# Substitutions in a minibinder against a DUF371 domain-containing protein

The target was a DUF371 domain-containing protein from Haloferacales.

Target sequence: MSNRSAADTSSRTVTIRACGHENVSAKHSSTLEVTSDDWLTPAGDCILAVDADTTPTAFGNEFTAACADANATISMTIEAAGHSDTVTGAGHPNLTHTDTRSLVSRTSTYIDDRTLMINADKAAVDIDRELVDALKTGAAVTVTLTVEP

Starting minibinder: RSKIEEIKKELFERFDVELKLEKVAEFYRLVMEYKKNGEKAYPKLMEFIKENFHRPEDGMEFAKELIAQ

The two are predicted to dock like this:
């Protein structure tokens, strides 16, 4: 059940509701993904959350414009069942935020339409294991994106 | 850099698929078998793709790119 609110999304903040999944493993060494897909197979080892109610194309033009700056700092905080972890990385002029399906945080500098941020300080493998265990229960997830230009 | 190493890097960067070189070589052989034999080779390629790609369409997209080279 998705929920959208102007109060929950601003020029510097995007709030995403999603769910964990029993197949969350968080073992990928360079990326971390949140998807609107409602399934997850064991092959999806970068995916932390499914059923996301917001995807890059819906972040808002001002948020995306702020992220499209090499000097911008972008953070993603993932919260579930009383556990949280934060991933921080950089913006880049080539970020588009045009994907309709998933967002991906990258420790590398690769950019495609799914890419939220580059040079991130954590990949899926680096996410707190207590949070990962909570995600495996299928718990409700809140993902908060912020940008500091 | 070998073709297999290039494919491994591309799988990792573009598709978030992290495979050891031996599995990448298996993927490439299955893709080339599909290029050569068409529909008869499709099931083995698709089985590999479903096992190693979260989204099978990504695997087929990349396979088609490799065939076109």
């Amino acid at each position: 059940m998705s929920n959208r609110s102007a109060a929950d999304t601003s020029s510097r903040t995007v709030t995403i509701r999603a769910c964990g999944h029993e197949n969350v493993s968080a073992k990928h060494s360079s990326t971390l993904e949140v998807t609107s897909d409602d399934w997850l197979t064991p092959a999806g080892d970068c995916i932390l959350a499914v059923d996301a109610d917001t995807t890059p194309t819906a972040f808002g033009n001002e948020f995306t414009a702020a992220c499209a700056d090499a000097n911008a700092t972008i953070s993603m905080t993932i919260e579930a069942a009383g556990h949280s972890d934060t991933v921080t990385g950089a913006g880049h002029p080539n970020l588009t935020h045009t994907d309709t399906r998933s967002l991906v945080s990258r420790t590398s500098t690769y950019i495609d339409d799914r890419t939220l941020m580059i040079n991130a300080d954590k990949a899926a493998v680096d996410i707190d294991r207590e949070l990962v265990d909570a995600l495996k229960t299928g718990a409700a997830v809140t993902v908060t994106l912020t940008v500091e230009p | 850099r070998s073709k297999i190493e290039e494919i491994k890097k591309e799988l990792f960067e573009r598709f978030d698929v992290e495979l050891k070189l031996e599995k990448v070589a298996e993927f490439y052989r299955l893709v080339m078998e599909y290029k050569k034999n068409g529909e008869k080779a499709y099931p083995k390629l698709m089985e590999f793709i479903k096992e190693n790609f979260h989204r099978p369409e990504d695997g087929m997209e990349f396979a088609k790119e490799l065939i076109a080279q």

Every structure and every effect on binding reported here came from computation, not experiment.

## Mutant 1

With Glu13Gln and Glu57Asp introduced, binding was predicted to weaken. In the starting design, the first baseline, Glu13 in helix 1 lay against target Tyr110 and hydrogen-bonded to Arg106 through the backbone. Glu57 in helix 4 formed a salt bridge with target Arg101. The shorter aspartate may have fallen short of that arginine, but the mutant could not be placed reliably on the target.

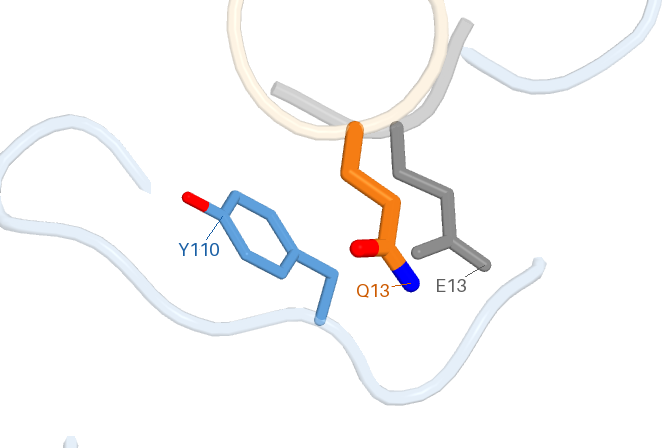
Glu13Gln beside target Tyr110, with the old side chain gray, the new one orange and target residues blue. Throughout, dashed lines are the polar contacts of just the one model drawn; the text goes by what most predictions agree on, which may be fewer bonds.

## Mutant 2

The binder carrying Leu21Glu, Lys23Ala and His54Ser underperformed the baseline in predicted binding. Leu21 and Lys23, in helix 2, had made no lasting target contact, whereas His54, in a loop, had nestled against target Trp39, Leu40, Gly44 and Ile47. No dependable complex emerged. Serine may have been too small for that patch, or replacing leucine with a charge may have disturbed the binder's fold.

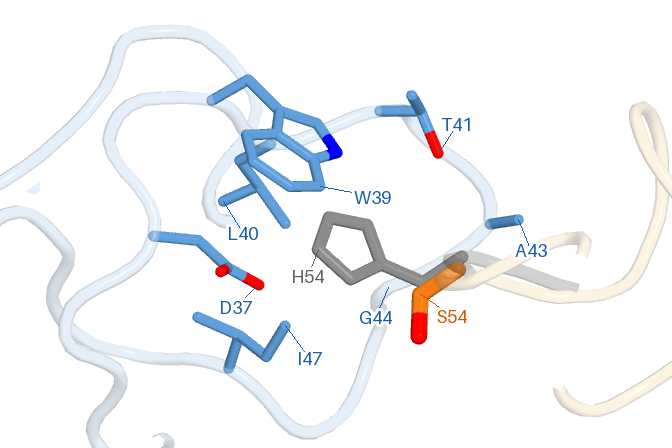
His54Ser, overlaid on the earlier pose, near target Trp39, Leu40, Gly44 and Ile47.

## Mutant 3

The computed verdict on Asp16Glu and Arg55Asp was worsened binding. Both sat in binder loops. Asp16 had formed salt bridges with target Arg106 and Arg114, while Arg55 had paired with target Glu33 and Asp37 and hydrogen-bonded to Thr35 and Ser102. The mutant's pose was uncertain, but an acid at 55 would plausibly repel the arginine's former acidic partners.

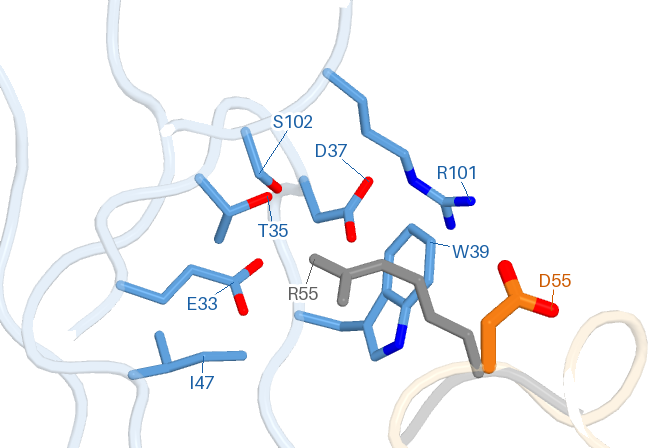
Arg55Asp, overlaid on the earlier pose, near target Glu33, Asp37 and Arg101.

## Mutant 4

On a quick pass, Phe12Trp with Arg55Ile seemed to hurt predicted binding. Phe12, in helix 1, had rested on target His28 and Ser30. Tryptophan added bulk there, and isoleucine could supply none of Arg55's polar bonds. Either could have mattered, as the binding arrangement was unresolved.

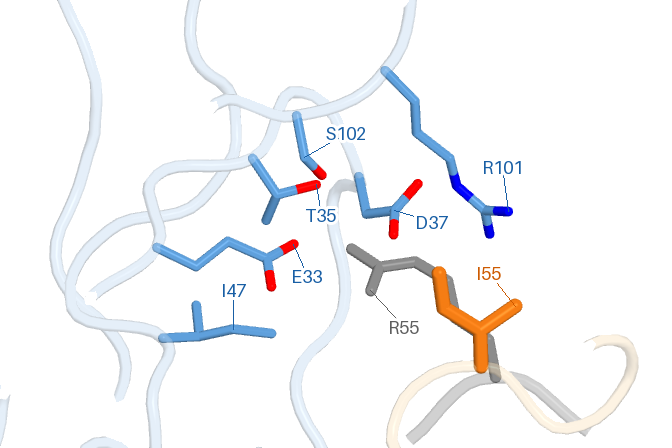
Arg55Ile, overlaid on the earlier pose, near target Glu33, Thr35, Asp37 and Ser102.

## Mutant 5

Phe12Leu and Asp16Leu likely made a much looser binder, according to the model. Asp16 had sat against target Thr31 and Cys46, within reach of Arg106 and Arg114. No trustworthy pose was found. Leucine at 16 presumably left those arginines without a polar partner, although the loss of the ring at 12 could have contributed.

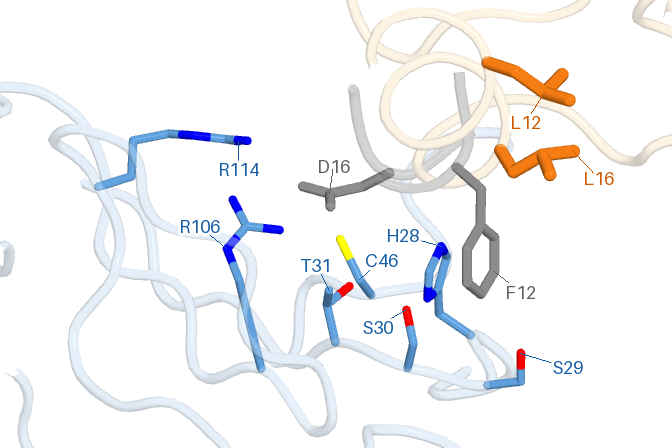
Asp16Leu and Phe12Leu, overlaid on the earlier pose, near target His28, Ser30, Arg106 and Arg114.

## Mutant 6

For His54Gln and Arg55Tyr, the predicted effect on binding was strongly favorable. Gln54 kept histidine's packing on target Trp39, Leu40, Gly44 and Ile47, and added hydrogen bonds to the backbone of Trp39 and Thr41 and to the Thr41 side chain. Its flexible, amide-tipped chain apparently suited a loop with exposed backbone groups.

Tyr55 exchanged the salt bridges to target Glu33 and Asp37 for hydrogen bonds and leaned on Trp39 and Arg101. Being neutral, it also removed a positive charge from beside target Arg101 and Arg114. Binder residues 13 and 14 lost their backbone hydrogen bonds, yet the pair of substitutions prevailed, and this mutant became the baseline.

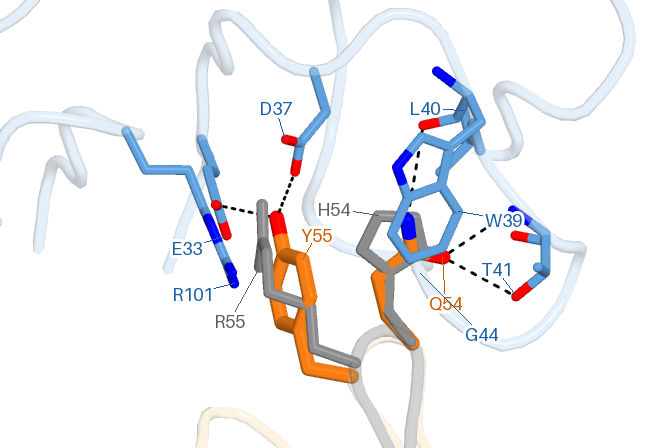
His54Gln and Arg55Tyr with target Glu33, Asp37, Trp39, Thr41 and Arg101.

## Mutant 7

When Phe12Leu and Gln54Tyr were introduced, predicted binding weakened sharply. The mutant had no convincing placement. A rigid tyrosine ring probably could not reproduce Gln54's bonds to target Trp39 and Thr41, though the lost phenylalanine confounded that reading.

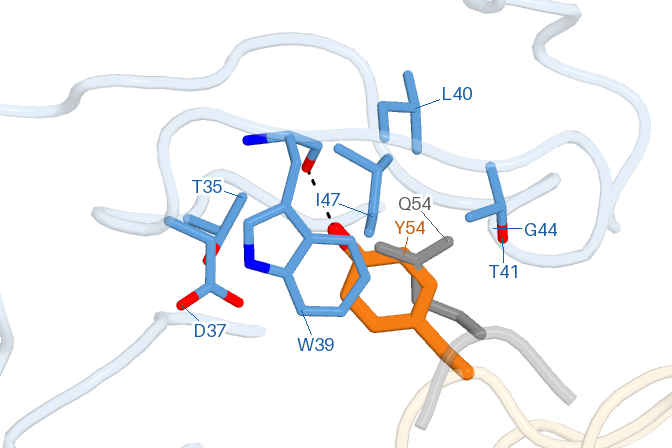
Gln54Tyr near target Trp39, Leu40, Thr41 and Ile47.

## Mutant 8

The binder carrying Phe12Leu and Asp16Leu, this time alongside Gln54 and Tyr55, fell far below the baseline in modelled binding. Asp16 had still paired with target Arg106 and Arg114, and the leucine mutant again lacked a reliable pose. The improved loop at 54 and 55 evidently could not compensate.

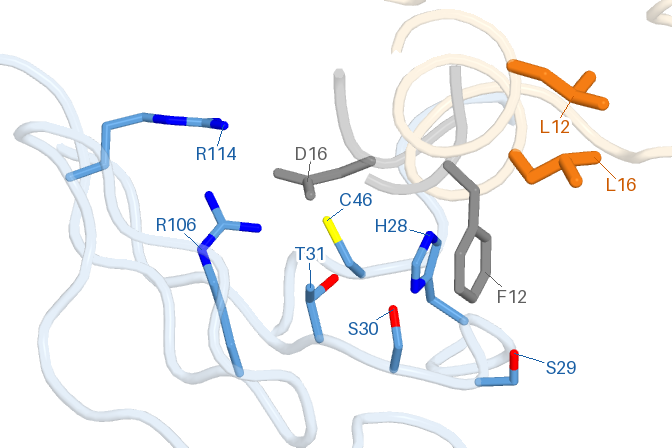
Asp16Leu and Phe12Leu, overlaid on the earlier pose, near target His28, Thr31, Arg106 and Arg114.

## Mutant 9

For Glu18His and Asn52Tyr, the computed verdict was much worse binding. Glu18, in a loop, had hydrogen-bonded to the backbone and side chain of target Ser29, while Asn52 in helix 3 had only grazed target Ala43. The complex was poorly defined. Histidine may have been unable to imitate the carboxylate's hold on Ser29.

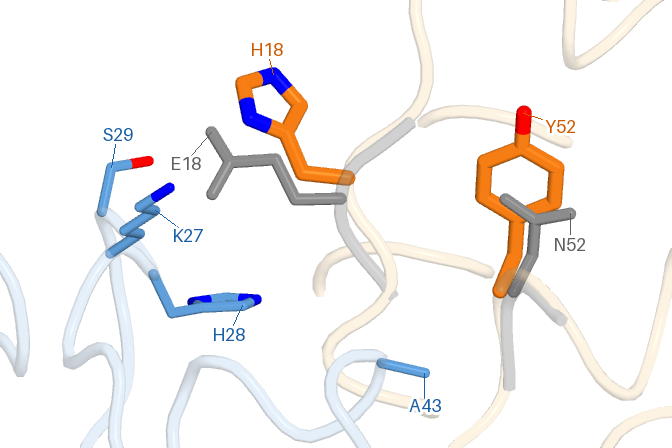
Glu18His and Asn52Tyr near target Lys27, His28, Ser29 and Ala43.

## Mutant 10

A quick pass on Phe12Thr, Glu13Ile and Tyr55Asn suggested a loss in predicted binding. Thr12 traded packing on target His28 and Ser30 for a backbone hydrogen bond to His28, and Ile13 engaged Arg106 and Tyr110 more closely than glutamate had. Asn55 bonded to target Arg101 but gave up tyrosine's packing and its bonds to Glu33 and Asp37. Binder Glu57 also lost its salt bridge. These losses appeared to outweigh added contacts at binder Arg14 and Asp16.

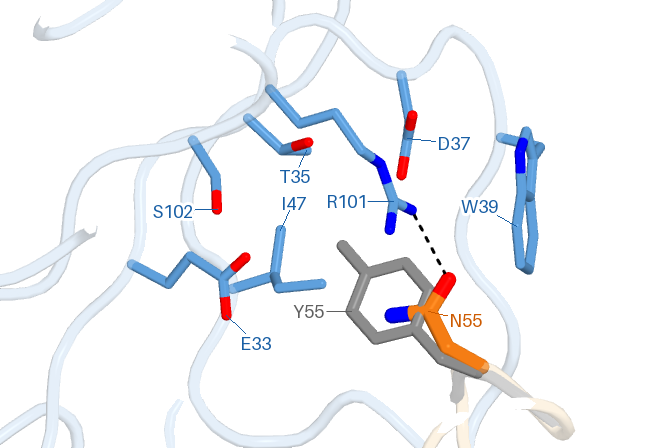
Tyr55Asn with target Glu33, Asp37, Trp39 and Arg101.

## Mutant 11

Glu51Ile, Gln54Arg and Tyr55Val together likely gave a far looser binder in the prediction. Glu51, in helix 3, had merely brushed target Ala43. With no credible pose to inspect, the simplest inference was that replacing both Gln54 and Tyr55 dismantled the hydrogen bonding around target Trp39.

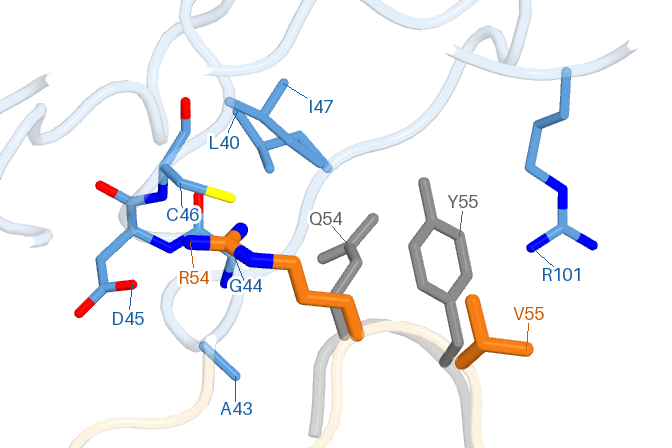
Gln54Arg and Tyr55Val, overlaid on the earlier pose, near target Leu40, Gly44, Ile47 and Arg101.

## Mutant 12

The computed effect of Phe12His, Asp16His and Gln54Asn was strongly unfavorable for binding. Histidine put a ring where Asp16 had met the target's arginines, and asparagine offered Gln54's amide on a shorter stalk, perhaps too short for target Trp39 and Thr41. An uncertain pose left both ideas unconfirmed.

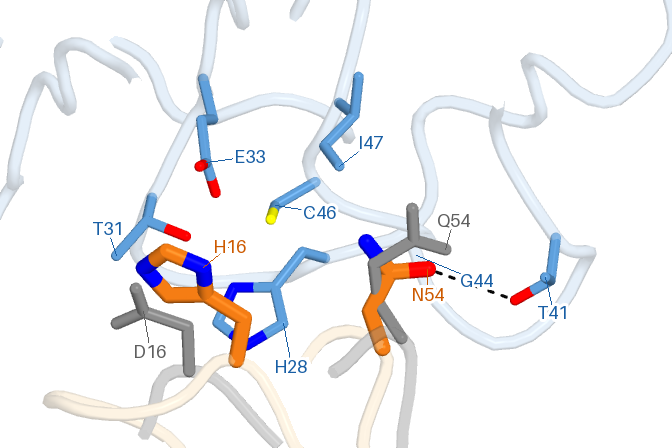
Asp16His and Gln54Asn near target His28, Glu33, Thr41 and Gly44.

## Mutant 13

With Glu18Ala and Gln54Arg introduced, binding was expected to weaken greatly. Ala18 let go of target Ser29. Arg54 gained a salt bridge with target Asp37 and held on to Trp39 and Ile47, but abandoned Leu40, Thr41 and Gly44. Binder Asp16 also lost its salt bridges and its backbone bond to His28. The new ion pair and small gains elsewhere apparently could not replace these contacts.

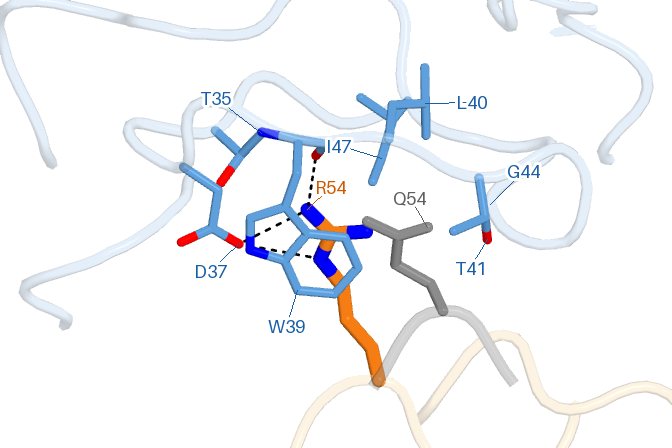
Gln54Arg with target Asp37, Trp39, Thr41 and Ile47.

## Mutant 14

The binder carrying Phe12Ile, Asp16Asn and Asp58Glu outperformed the baseline in predicted binding. Asp16 had attracted target Arg106 and Arg114 but sat close to the like-charged Glu33. Asn16, whose amide can both donate and accept, hydrogen-bonded to Glu33 and Arg106, packed against Thr31 and Cys46, and kept the backbone bond to His28.

In helix 4, Glu58 reached target Arg101 to form a salt bridge, where the shorter aspartate had made no lasting contact. Ile12 only skimmed the target. Binder residues 13 and 14 regained their backbone bonds, although Arg14 slipped off target Tyr110 and Tyr55 lost its bond to Glu33. No single substitution could be credited, and all three passed into the new baseline.

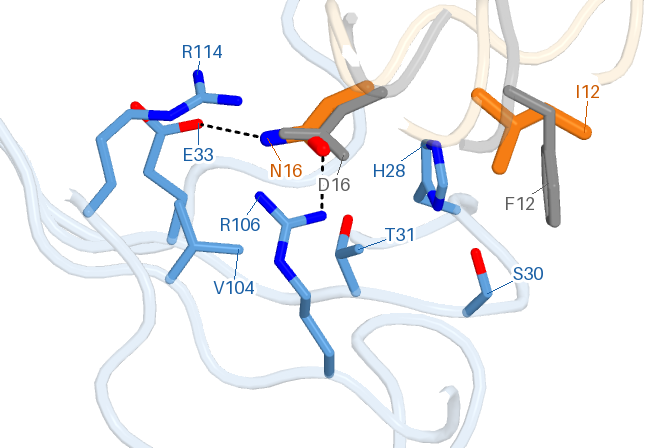
Asp16Asn and Phe12Ile with target His28, Ser30, Thr31, Glu33 and Arg106.

## Mutant 15

The modelled verdict on Glu13Arg and Glu18Asn was greatly worsened binding. Arg13 retained glutamate's contacts with target Arg106 and Tyr110, and binder Glu58 switched from target Arg101 to Arg114. Asn18 hardly reached target His28 and Ser29, forfeiting Glu18's packing and hydrogen bonds. That seemed the likelier cost, even though it removed an acid from near target Asp45.

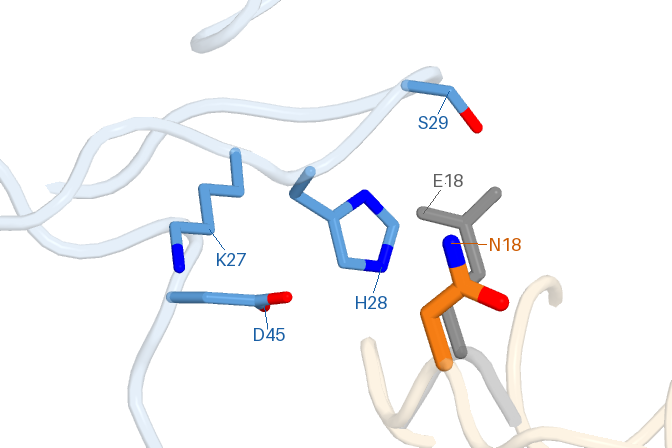
Glu18Asn near target Lys27, His28, Ser29 and Asp45.

## Mutant 16

At a quick pass, Gln54Tyr with Tyr55Ala seemed to hurt predicted binding badly, and no well-defined complex formed. Alanine could not replace Tyr55's bond to target Asp37 or its packing on Trp39 and Arg101. Moving the ring to position 54 was apparently no substitute, and it also sacrificed the glutamine.

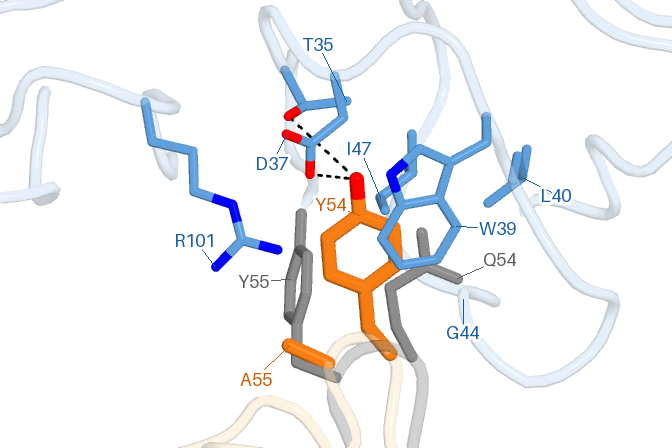
Gln54Tyr and Tyr55Ala near target Asp37, Trp39, Leu40 and Arg101.

## Mutant 17

Arg14Met and Glu18Asp likely made the binder much looser, by prediction. Met14, in helix 1, kept the backbone bond to target Arg114 and added packing on Tyr110. Asp18 preserved the hydrogen bonds to target Ser29 and the contact with His28, though it no longer packed on Ser29. These modest shifts did not explain so large a drop.

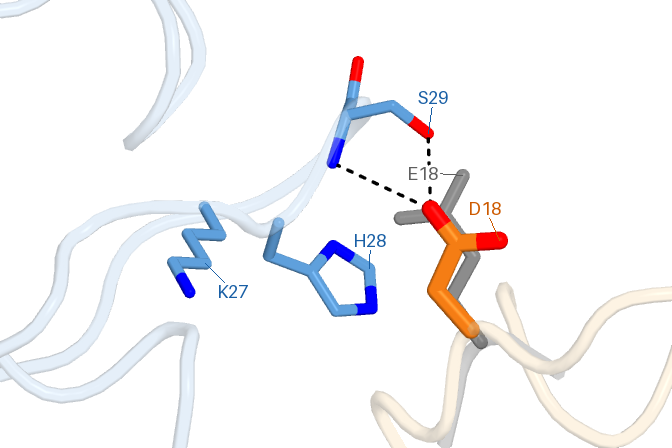
Glu18Asp with target Lys27, His28 and Ser29.

## Mutant 18

For Glu51Trp and Gln54Val, the predicted effect on binding was highly unfavorable. Trp51, despite its size, only grazed target Ala43, as glutamate had. Val54 touched just Gly44, losing glutamine's hydrogen bonds and its remaining packing, and binder Tyr55 shifted from target Asp37 to Glu33. A short, nonpolar side chain seemed poorly suited to position 54.

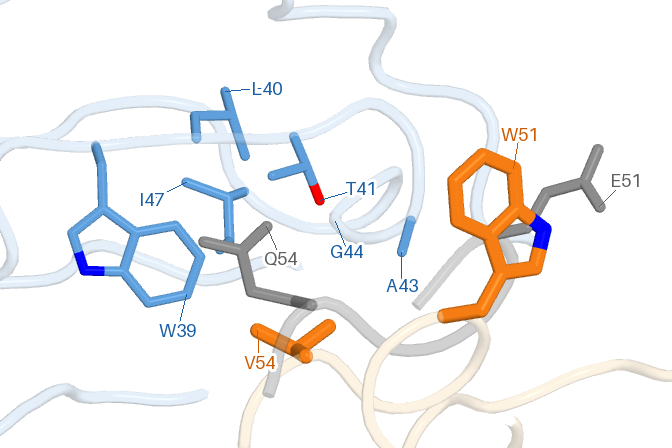
Gln54Val and Glu51Trp near target Trp39, Thr41, Ala43 and Gly44.

## Mutant 19

When Asn16Lys and Glu51Arg were introduced, computed binding weakened severely. Position 51 had been peripheral, whereas Asn16 had linked target Glu33 and Arg106. A long, positive lysine beside target Arg106 and Arg114 was a plausible cause, though the pose was too uncertain to tell.

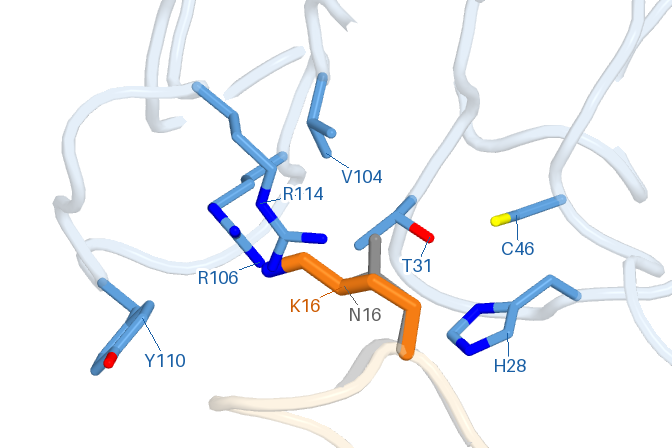
Asn16Lys, overlaid on the earlier pose, near target Thr31, Cys46, Arg106 and Arg114.

## The best design and what the target favored

Mutant 14 was the best overall, carrying Phe12Ile, Asp16Asn, His54Gln, Arg55Tyr and Asp58Glu. Its interface was modelled with confidence, and it was predicted to bind far better than the starting design.

Final sequence: RSKIEEIKKELIERFNVELKLEKVAEFYRLVMEYKKNGEKAYPKLMEFIKENFQYPEEGMEFAKELIAQ

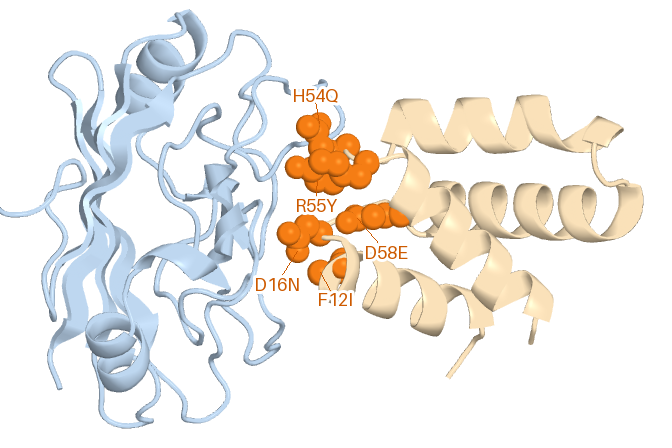
The final complex, with the target pale blue, the binder pale orange and side chains that differ from the start as orange spheres.

Since substitutions always came in groups, the preferences at individual positions were inferences. Two binder loops carried most of the interface. In one, the predictions favored a compact polar residue at 16, with asparagine serving both target Glu33 and Arg106, and glutamate at 18 to hold Ser29. In the other, they favored glutamine at 54 to pack and hydrogen-bond along the target's Trp39 to Thr41 loop, and tyrosine at 55 to lie on Trp39 and Arg101 while bonding to Asp37.

Supporting contacts came from backbone bonds at binder positions 13 and 14 and from an acid at 58 long enough to reach target Arg101. Position 12 did not require an aromatic ring, and enlarging position 51 brought no evident benefit.

The predictions disfavored designs with longer, bulkier or nonpolar residues at 16, any tested replacement of Glu18, or small or aliphatic residues at 55. They also disfavored exchanging Gln54 for a shorter side chain, tyrosine or arginine. Where the target mixed acids and bases, they leaned toward neutral hydrogen-bonding side chains of the right reach.